Biochemist: The target is an HTH arsR-type domain-containing protein: MQYERIFKALSDKTRLRILYVLLKAGKALCICEIMDALQLAHYNISRHMKDLKVTGLVNEKRVGKFIFYALDDSGNRFIKDIIKAVDSIPGNDFRDDMGRLKKRLSLREDNKCVIGILKNGISK

The starting nanobody, numbered sequentially along its chain, is: QVQLVESGGALVQPGGSLRLSCAASGFSISIMTVRWYRQAPGKEREWVAGMIGSSSIGSYEDSVKGRFTISRDDARNTVYLQMNSLKPEDTAVYYCNVEWWENYWGQGTQVTVSS

Here is the predicted structure of the unmutated complex.
């Protein structure tokens, strides 16, 4: 493990926003949900996600027809401590991201991601 | 392989207490959303309690507030449900649920509250 690569990954605002929403959601998210939360295009999220995956902070998994991302804090104390540091960031810095994420997650049907149908669904 | 195993269900008298356990294996639950559900005979499975992500703050269905407490021991990879002041209407099979990539469920543990 190259620890400096992990700190470099955290020094980007967009990657930090991605980590924060994945952590506070407490579940895996599909790329469309991350795009809507951050208001960023697919290419931008996908590029940053590749960088996060190389560090081992984020895993990718196909679940049905969707690709999901989740944090990975298993087995490594350093990774757990990094995630705890992200968890400690005051919510004000990411309030808008989390608000949009909450709205997007309310659109899930049977806990399945919804692609390109309803961006402004009714809040739960 | 991902597994959730509930234990601690028993027959108890009204007013009694039980502590249910849900041991997780194959993944770490420390930052995952964890929940308890229950299903009484002839009824649909209903949500009882939950903790979102890494939060230590539980949320509860109204009928169990103040009587039930959800908690998590990350070192043991285990979720708990402390049930106090049990009533006959709490009789059900209790299920552990973890939300991560998907919804993962245990096999359930039977709680029976009867005099």
């Amino acid at each position: 493990m190259q620890y400096e690569r992990i700190f470099k990954a955290l020094s980007d605002k967009t990657r930090l926003r991605i980590l924060y929403v994945l952590l506070k959601a407490g579940k895996a998210l599909c790329i469309c949900e991350i795009m809507d939360a951050l208001q960023l295009a697919h290419y931008n999220i996908s590029r940053h996600m590749k960088d996060l995956k190389v560090t081992g902070l984020v895993n990718e998994k196909r679940v049905g027809k969707f690709i999901f991302y989740a944090l990975d804090d298993s087995g490594n104390r350093f990774i757990k401590d990094i995630i705890k540091a992200v968890d400690s960031i005051p919510g004000n810095d990411f309030r808008d991201d989390m608000g949009r994420l909450k709205k997007r997650l309310s659109l899930r049907e049977d806990n399945k991601c919804v692609i390109g149908i309803l961006k402004n669904g009714i809040s739960k | 392989q991902v597994q959730l195993v509930e234990s601690g269900g028993a027959l108890v008298q009204p007013g009694g207490s039980l502590r249910l356990s849900c041991a997780a294996s194959g993944f770490s639950i420390s930052i995952m959303t964890v929940r308890w559900y229950r299903q009484a005979p002839g009824k649909e499975r209903e949500w009882v309690a939950g903790m979102i992500g890494s939060s230590s703050i539980g949320s509860y269905e109204d009928s169990v507030k103040g009587r039930f407490t959800i908690s998590r021991d990350d070192a043991r990879n285990t979720v708990y449900l402390q049930m106090n002041s049990l009533k006959p209407e709490d009789t059900a099979v209790y299920y552990c649920n973890v939300e991560w990539w998907e919804n993962y469920w245990g096999q359930g543990t039977q709680v029976t509250v009867s005099s």

Structural biologist: All structures and binding effects here come from computed models of the complex, not from measurements.

Biochemist: Does Gly53Leu with Trp101Leu reduce the binder's affinity for the target?

Structural biologist: Yes, predicted affinity falls sharply. In the starting design, our template, Trp101 of CDR3 lies against the target's Ala28, Asn59 to Lys61, and Phe68 to Ala70, while Gly53 of CDR2 only grazes target Gly26. The variant cannot be placed reliably. Leucine may be too small for that broad patch, but either substitution could be responsible.

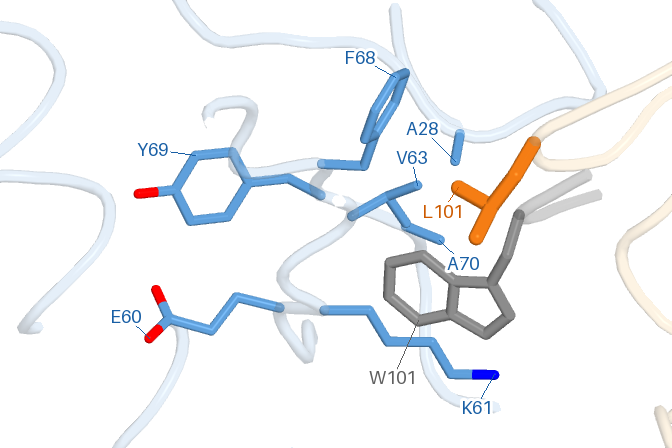
Trp101Leu near target Ala28, Lys61 and Phe68 to Ala70, with the old side chain gray, the new one orange and target residues blue. Dashes in these pictures mark polar contacts in a single prediction; a bond that most other predictions lack is treated as absent in the text.

Biochemist: Is binding lower or higher after Ile31Glu?

Structural biologist: Much lower, by prediction. Ile31 in CDR1 nestles against target Leu23, Leu71 and Asp73, whereas glutamate yields no dependable model of the complex. A carboxylate probably fits poorly between two leucines and another acid.

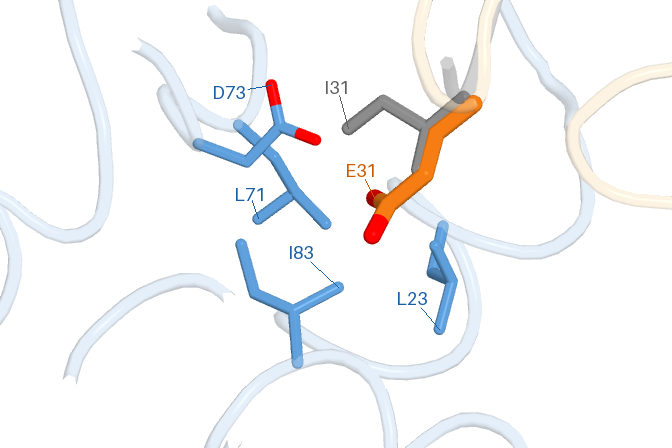
Ile31Glu superimposed on the template's pose, with target Leu23, Leu71, Asp73 and Ile83.

Biochemist: Does binding get worse or better with Trp101Glu?

Structural biologist: Far worse, the models suggest, and the binding mode becomes uncertain. This time the Trp101 substitution stands alone. Presumably a small, charged side chain cannot replace an indole ring spread across the target's strands.

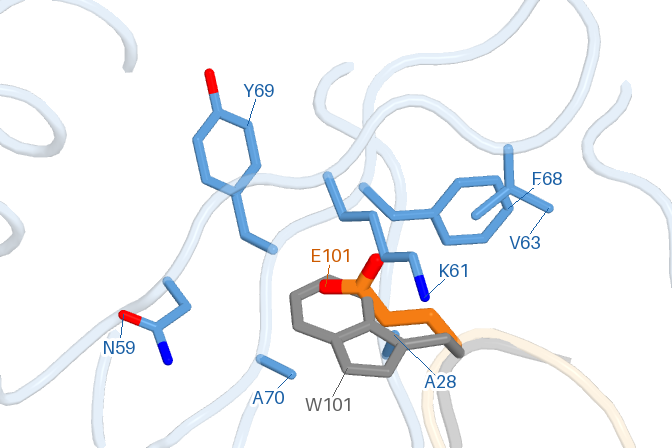
Trp101Glu superimposed on the template's pose, with target Ala28, Asn59, Lys61 and Phe68 to Ala70.

Biochemist: What does Asn103Gln do to binding?

Structural biologist: Nothing notable; predicted binding holds steady. Either amide at this CDR3 position just brushes target Asn111, and the template stays unchanged.

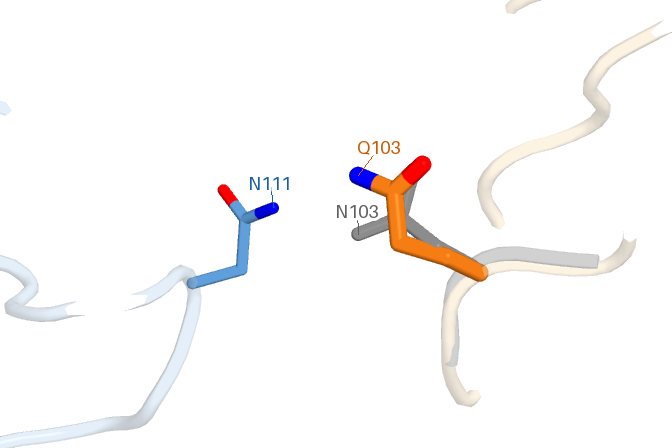
Asn103Gln beside target Asn111.

Biochemist: Does Ile29Val together with Asn103Gln reduce affinity?

Structural biologist: No, it raises predicted affinity, and both substitutions enter the template. Gln103 now rests against target Asn111, while neither isoleucine nor valine at CDR1 position 29 keeps a steady contact. Since Asn103Gln alone is neutral, valine may help indirectly, perhaps by adjusting the loop, with or without help from the glutamine.

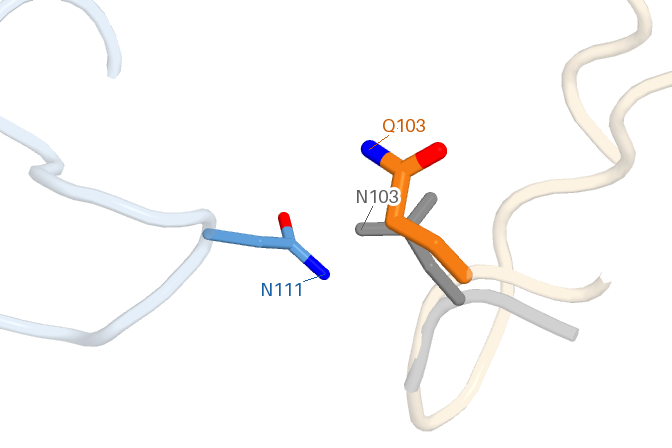
Asn103Gln in the double variant, with target Asn111.

Biochemist: Is binding lower or higher after Met32Ile?

Structural biologist: Lower, in the models. Met32 in CDR1 skims target Gly26, and isoleucine skims Gly26 and Lys27. Although contacts appear elsewhere, the binder's Trp100 loses its packing with target Gly26 and its backbone hydrogen bond to Ala28. The branched side chain may disturb how CDR3 sits.

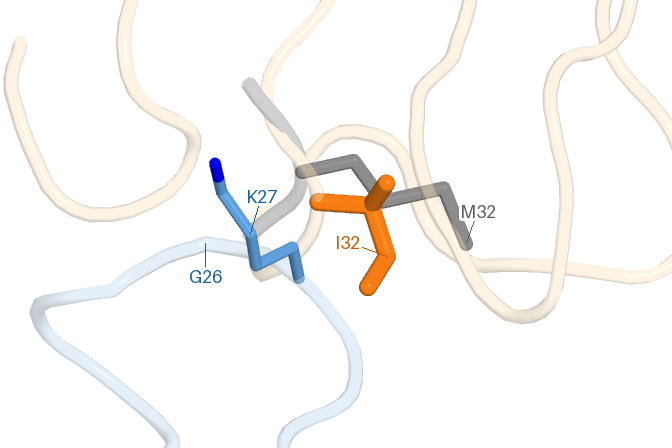
Met32Ile with target Gly26 and Lys27.

Biochemist: Does binding get worse or better with Thr33Ser plus Arg35Glu?

Structural biologist: It is predicted to get far worse. Ser33 keeps the backbone-to-backbone hydrogen bond with target Gly26 but lacks threonine's side-chain bond to it. Arg35 sits near the like-charged target Lys27, yet Glu35 finds no lasting partner. The binder's Trp100 also loses contacts with target Gly26 to Ala28. The two substitutions' effects cannot be separated.

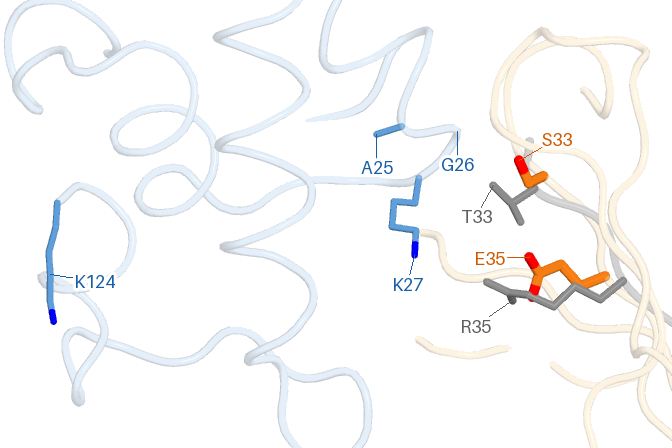
Thr33Ser and Arg35Glu with target Ala25, Gly26, Lys27 and Lys124.

Biochemist: What does Ile31Leu do to binding?

Structural biologist: It weakens predicted binding. Leucine still meets target Leu71 and Asp73 but trades Leu23 for Ile83. Both side chains are hydrophobic and equal in size, so shape seems to matter here.

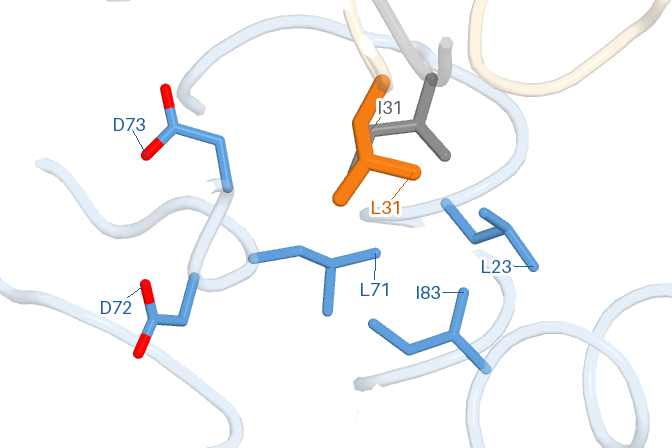
Ile31Leu among target Leu23, Leu71, Asp72, Asp73 and Ile83.

Biochemist: Does Ser54Asp reduce affinity?

Structural biologist: Yes, computed affinity drops steeply. Ser54 in CDR2 hydrogen-bonds to target Asp87. Aspartate gains contact with target Leu23 and a salt bridge to Lys24, but replaces that hydrogen bond with two neighboring negative charges. Repulsion probably outweighs the gains.

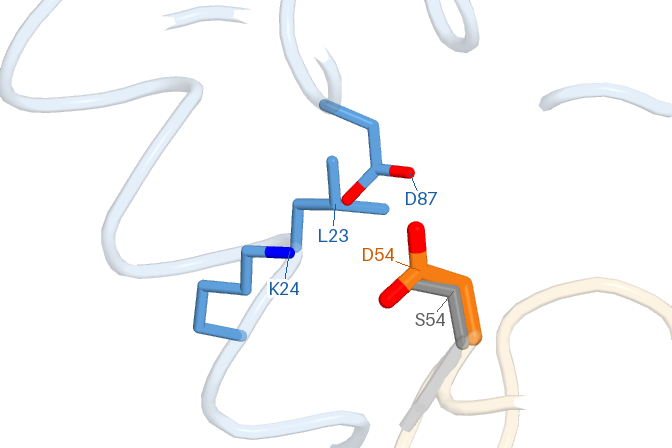
Ser54Asp with target Leu23, Lys24 and Asp87.

Biochemist: Is binding lower or higher after Ser30Trp?

Structural biologist: Higher, by prediction, so Trp30 joins the template. This CDR1 position gives up a hydrogen bond to target Asp73 and instead leans on Lys80, Ile83 and Lys84 in a target helix. The large ring plausibly covers the isoleucine and the lysines' hydrocarbon stems, making up for contacts lost by the binder's Ile31 and Gln103.

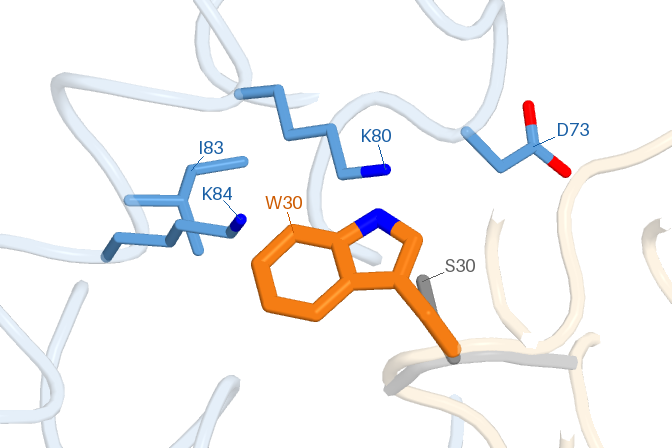
Ser30Trp with target Asp73, Lys80, Ile83 and Lys84.

Biochemist: Does binding get worse or better with Glu99Gln?

Structural biologist: Much worse, the models indicate. Glutamine at this CDR3 position preserves the packing against target Lys27 and the hydrogen bond to Asn111, but loses the salt bridge to Lys27. With shape nearly unchanged, the negative charge appears to be what counts.

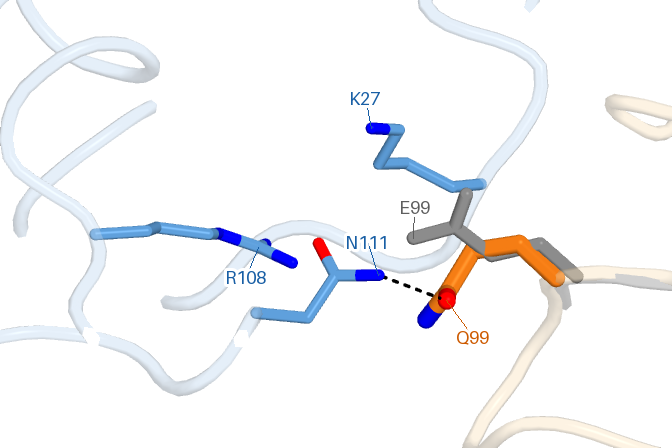
Glu99Gln with target Lys27, Arg108 and Asn111.

Biochemist: What do Met32Thr and Trp100Phe together do to binding?

Structural biologist: They weaken modelled binding. In the current template, Met32 contacts target Asp73, whereas threonine merely grazes Gly26. Phe100 retains target Lys27, Ala70 and the backbone bond to Ala28, but loses Gly26, Leu71 and Asp73. Its smaller ring lacks tryptophan's hydrogen-bond donor, which may contribute, though neither substitution is isolated.

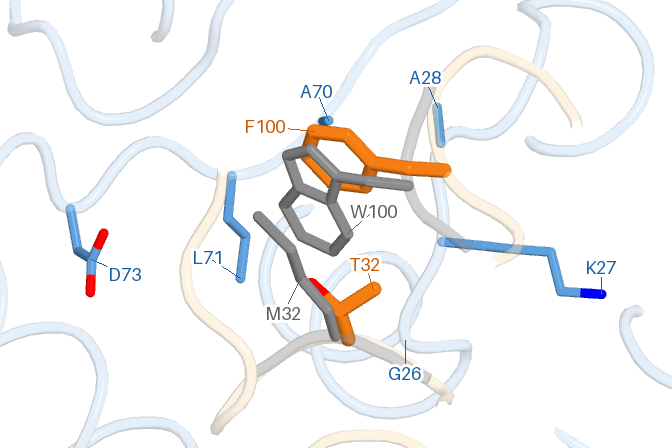
Trp100Phe and Met32Thr with target Gly26 to Ala28, Ala70, Leu71 and Asp73.

Biochemist: With Trp30 now present, does Ile31Leu reduce affinity?

Structural biologist: Yes, predicted affinity falls again. Isoleucine sits against target Leu23, while leucine shifts to Leu71, Asp72 and Ile83. Leucine loses target Leu23 in both backgrounds, suggesting that this contact is worth keeping.

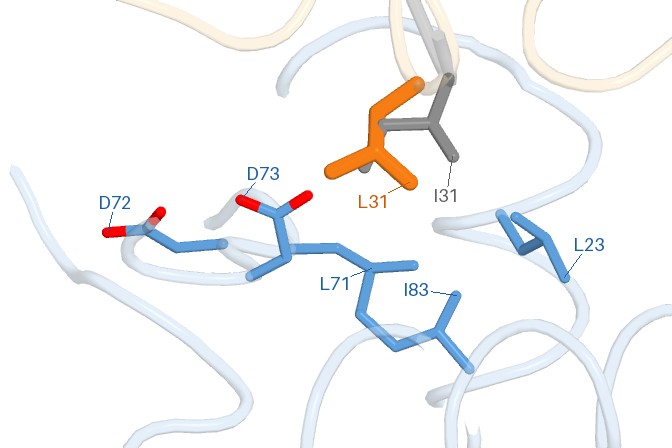
Ile31Leu with target Leu23, Leu71 to Asp73, and Ile83.

Biochemist: Is binding lower or higher after Glu99Gln plus Trp100Asp?

Structural biologist: Far lower in the predictions, with no trustworthy placement of the binder. Glu99Gln removes the charge that pairs with target Lys27 and is already costly alone. Trp100Asp removes a broadly contacting ring and could put an acid near target Asp73, but its share of the loss is unknown.

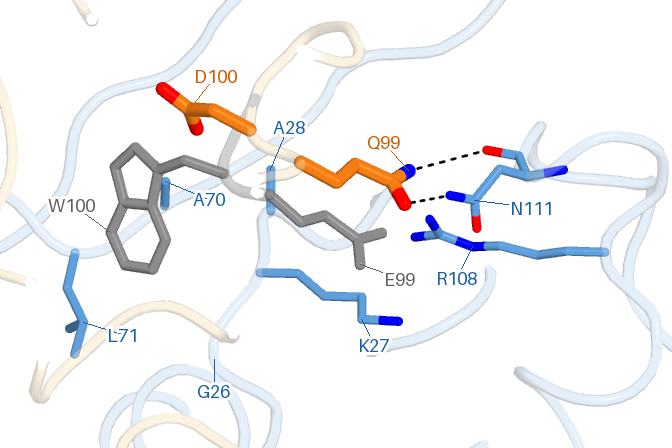
Trp100Asp and Glu99Gln with target Gly26 to Ala28, Ala70, Leu71, Arg108 and Asn111.

Biochemist: Does binding get worse or better with Ser28Gly and Trp30Leu?

Structural biologist: It is expected to get much worse. Gly28 loses serine's backbone hydrogen bond to target Asp73. Leu30 hardly reaches target Asp73 and Lys84, whereas tryptophan lies along the helix, and the binder's Trp100 sheds contacts too. A floppier CDR1, a smaller side chain or both could explain it.

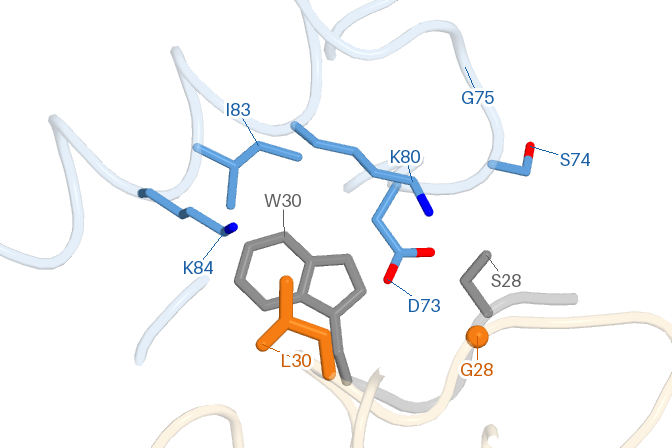
Trp30Leu and Ser28Gly with target Asp73 to Gly75, Lys80, Ile83 and Lys84.

Biochemist: What does Met32Lys do to binding?

Structural biologist: It strengthens predicted binding, and this variant becomes the template. Lysine keeps methionine's contact with target Asp73 and adds a salt bridge, so a flexible chain with a positive tip seems well suited. Elsewhere, the binder's Glu99 gains a salt bridge to target Arg108, and its Gln103 settles back against target Asn111.

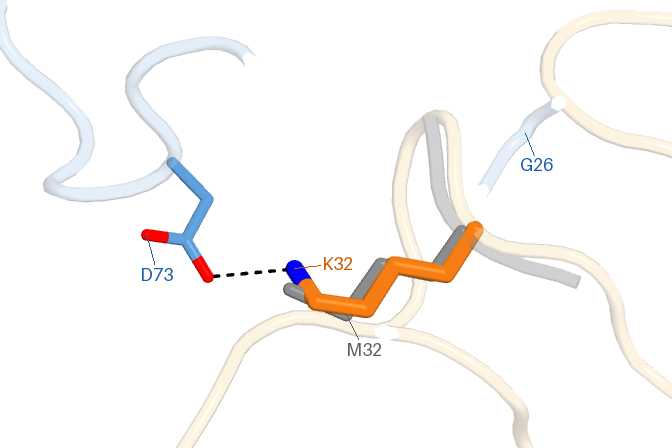
Met32Lys with target Gly26 and Asp73.

Biochemist: Does Lys32Tyr reduce affinity?

Structural biologist: Yes, greatly, according to the models. Tyrosine contacts target Gly26, Lys27 and Ala70 and hydrogen-bonds to the Leu71 backbone, but the Asp73 salt bridge disappears. The binder's Trp30, Ser54 and Trp100 also lose contacts. The ring may be crowding a surface that Trp100 already uses.

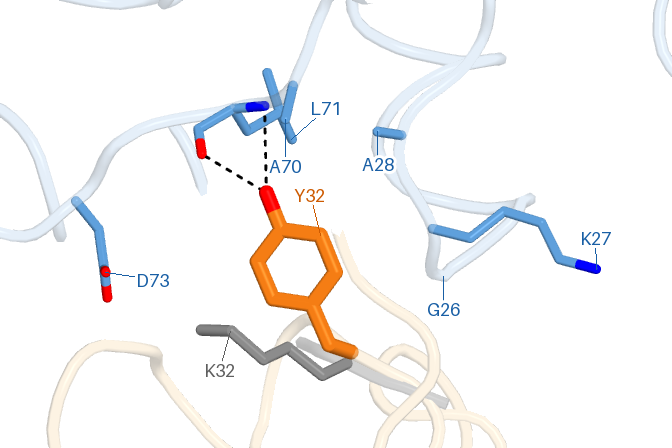
Lys32Tyr with target Gly26 to Ala28, Ala70, Leu71 and Asp73.

Biochemist: Is binding lower or higher after Ser54Ala with Trp101Arg?

Structural biologist: Much lower, as modelled. Alanine lacks the hydroxyl that bonds to target Asp87. Arginine keeps target Ala28 and Lys61 and hydrogen-bonds to Asn59, but no longer covers Glu60 or Phe68 to Ala70. That fits the other Trp101 variants, although both substitutions may contribute.

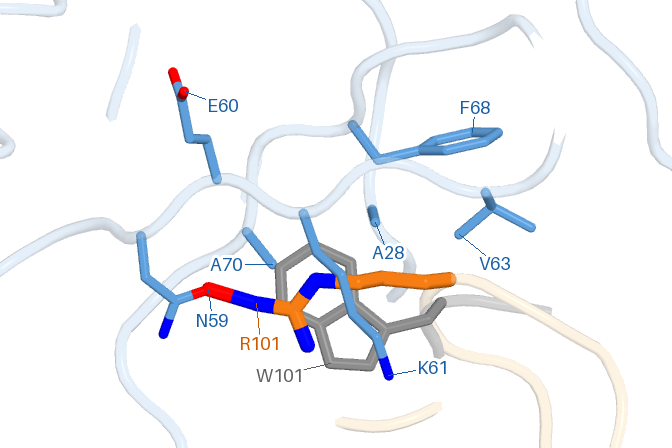
Trp101Arg with target Ala28, Asn59 to Lys61, Phe68 and Ala70.

Biochemist: Which design comes out best overall?

Structural biologist: The one carrying Ile29Val, Ser30Trp, Met32Lys and Asn103Gln. It has a confidently modelled interface and is predicted to bind far better than the start: QVQLVESGGALVQPGGSLRLSCAASGFSVWIKTVRWYRQAPGKEREWVAGMIGSSSIGSYEDSVKGRFTISRDDARNTVYLQMNSLKPEDTAVYYCNVEWWEQYWGQGTQVTVSS

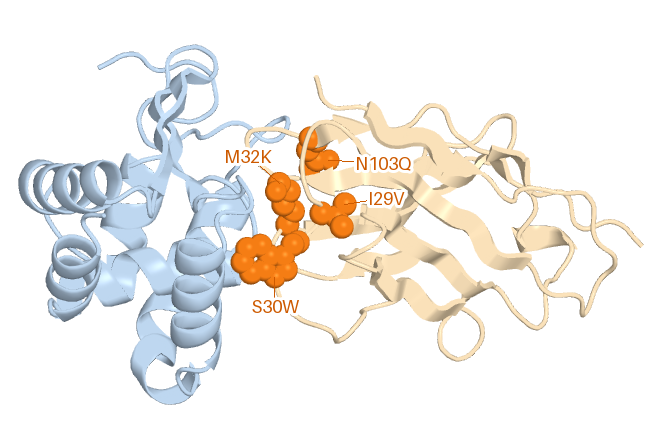
The final complex, with the target pale blue, the binder pale orange and side chains that differ from the start as orange spheres.

Biochemist: What does this target want from a binder?

Structural biologist: The predictions favor large aromatic side chains: Trp101 across the target's strands, Trp100 beside its Gly26 to Ala28 loop, and Trp30 on its helix around Ile83. They also favor complementary charges, with Glu99 facing target Lys27 and Arg108, and Lys32 facing target Asp73. Smaller residues complete the fit: Ile31 against target Leu23, Thr33 bonding to the target's backbone at Gly26, and Ser54 offering a hydroxyl to target Asp87. Val29 and Gln103 are supported only as a pair.

The models argue against shrinking the tryptophans, neutralizing Glu99, placing acids at binder positions 31 or 54, or using leucine at 31 or isoleucine or tyrosine at 32. Even a new salt bridge or hydrogen bond can accompany weaker predicted binding, so each gain needs weighing against what it displaces.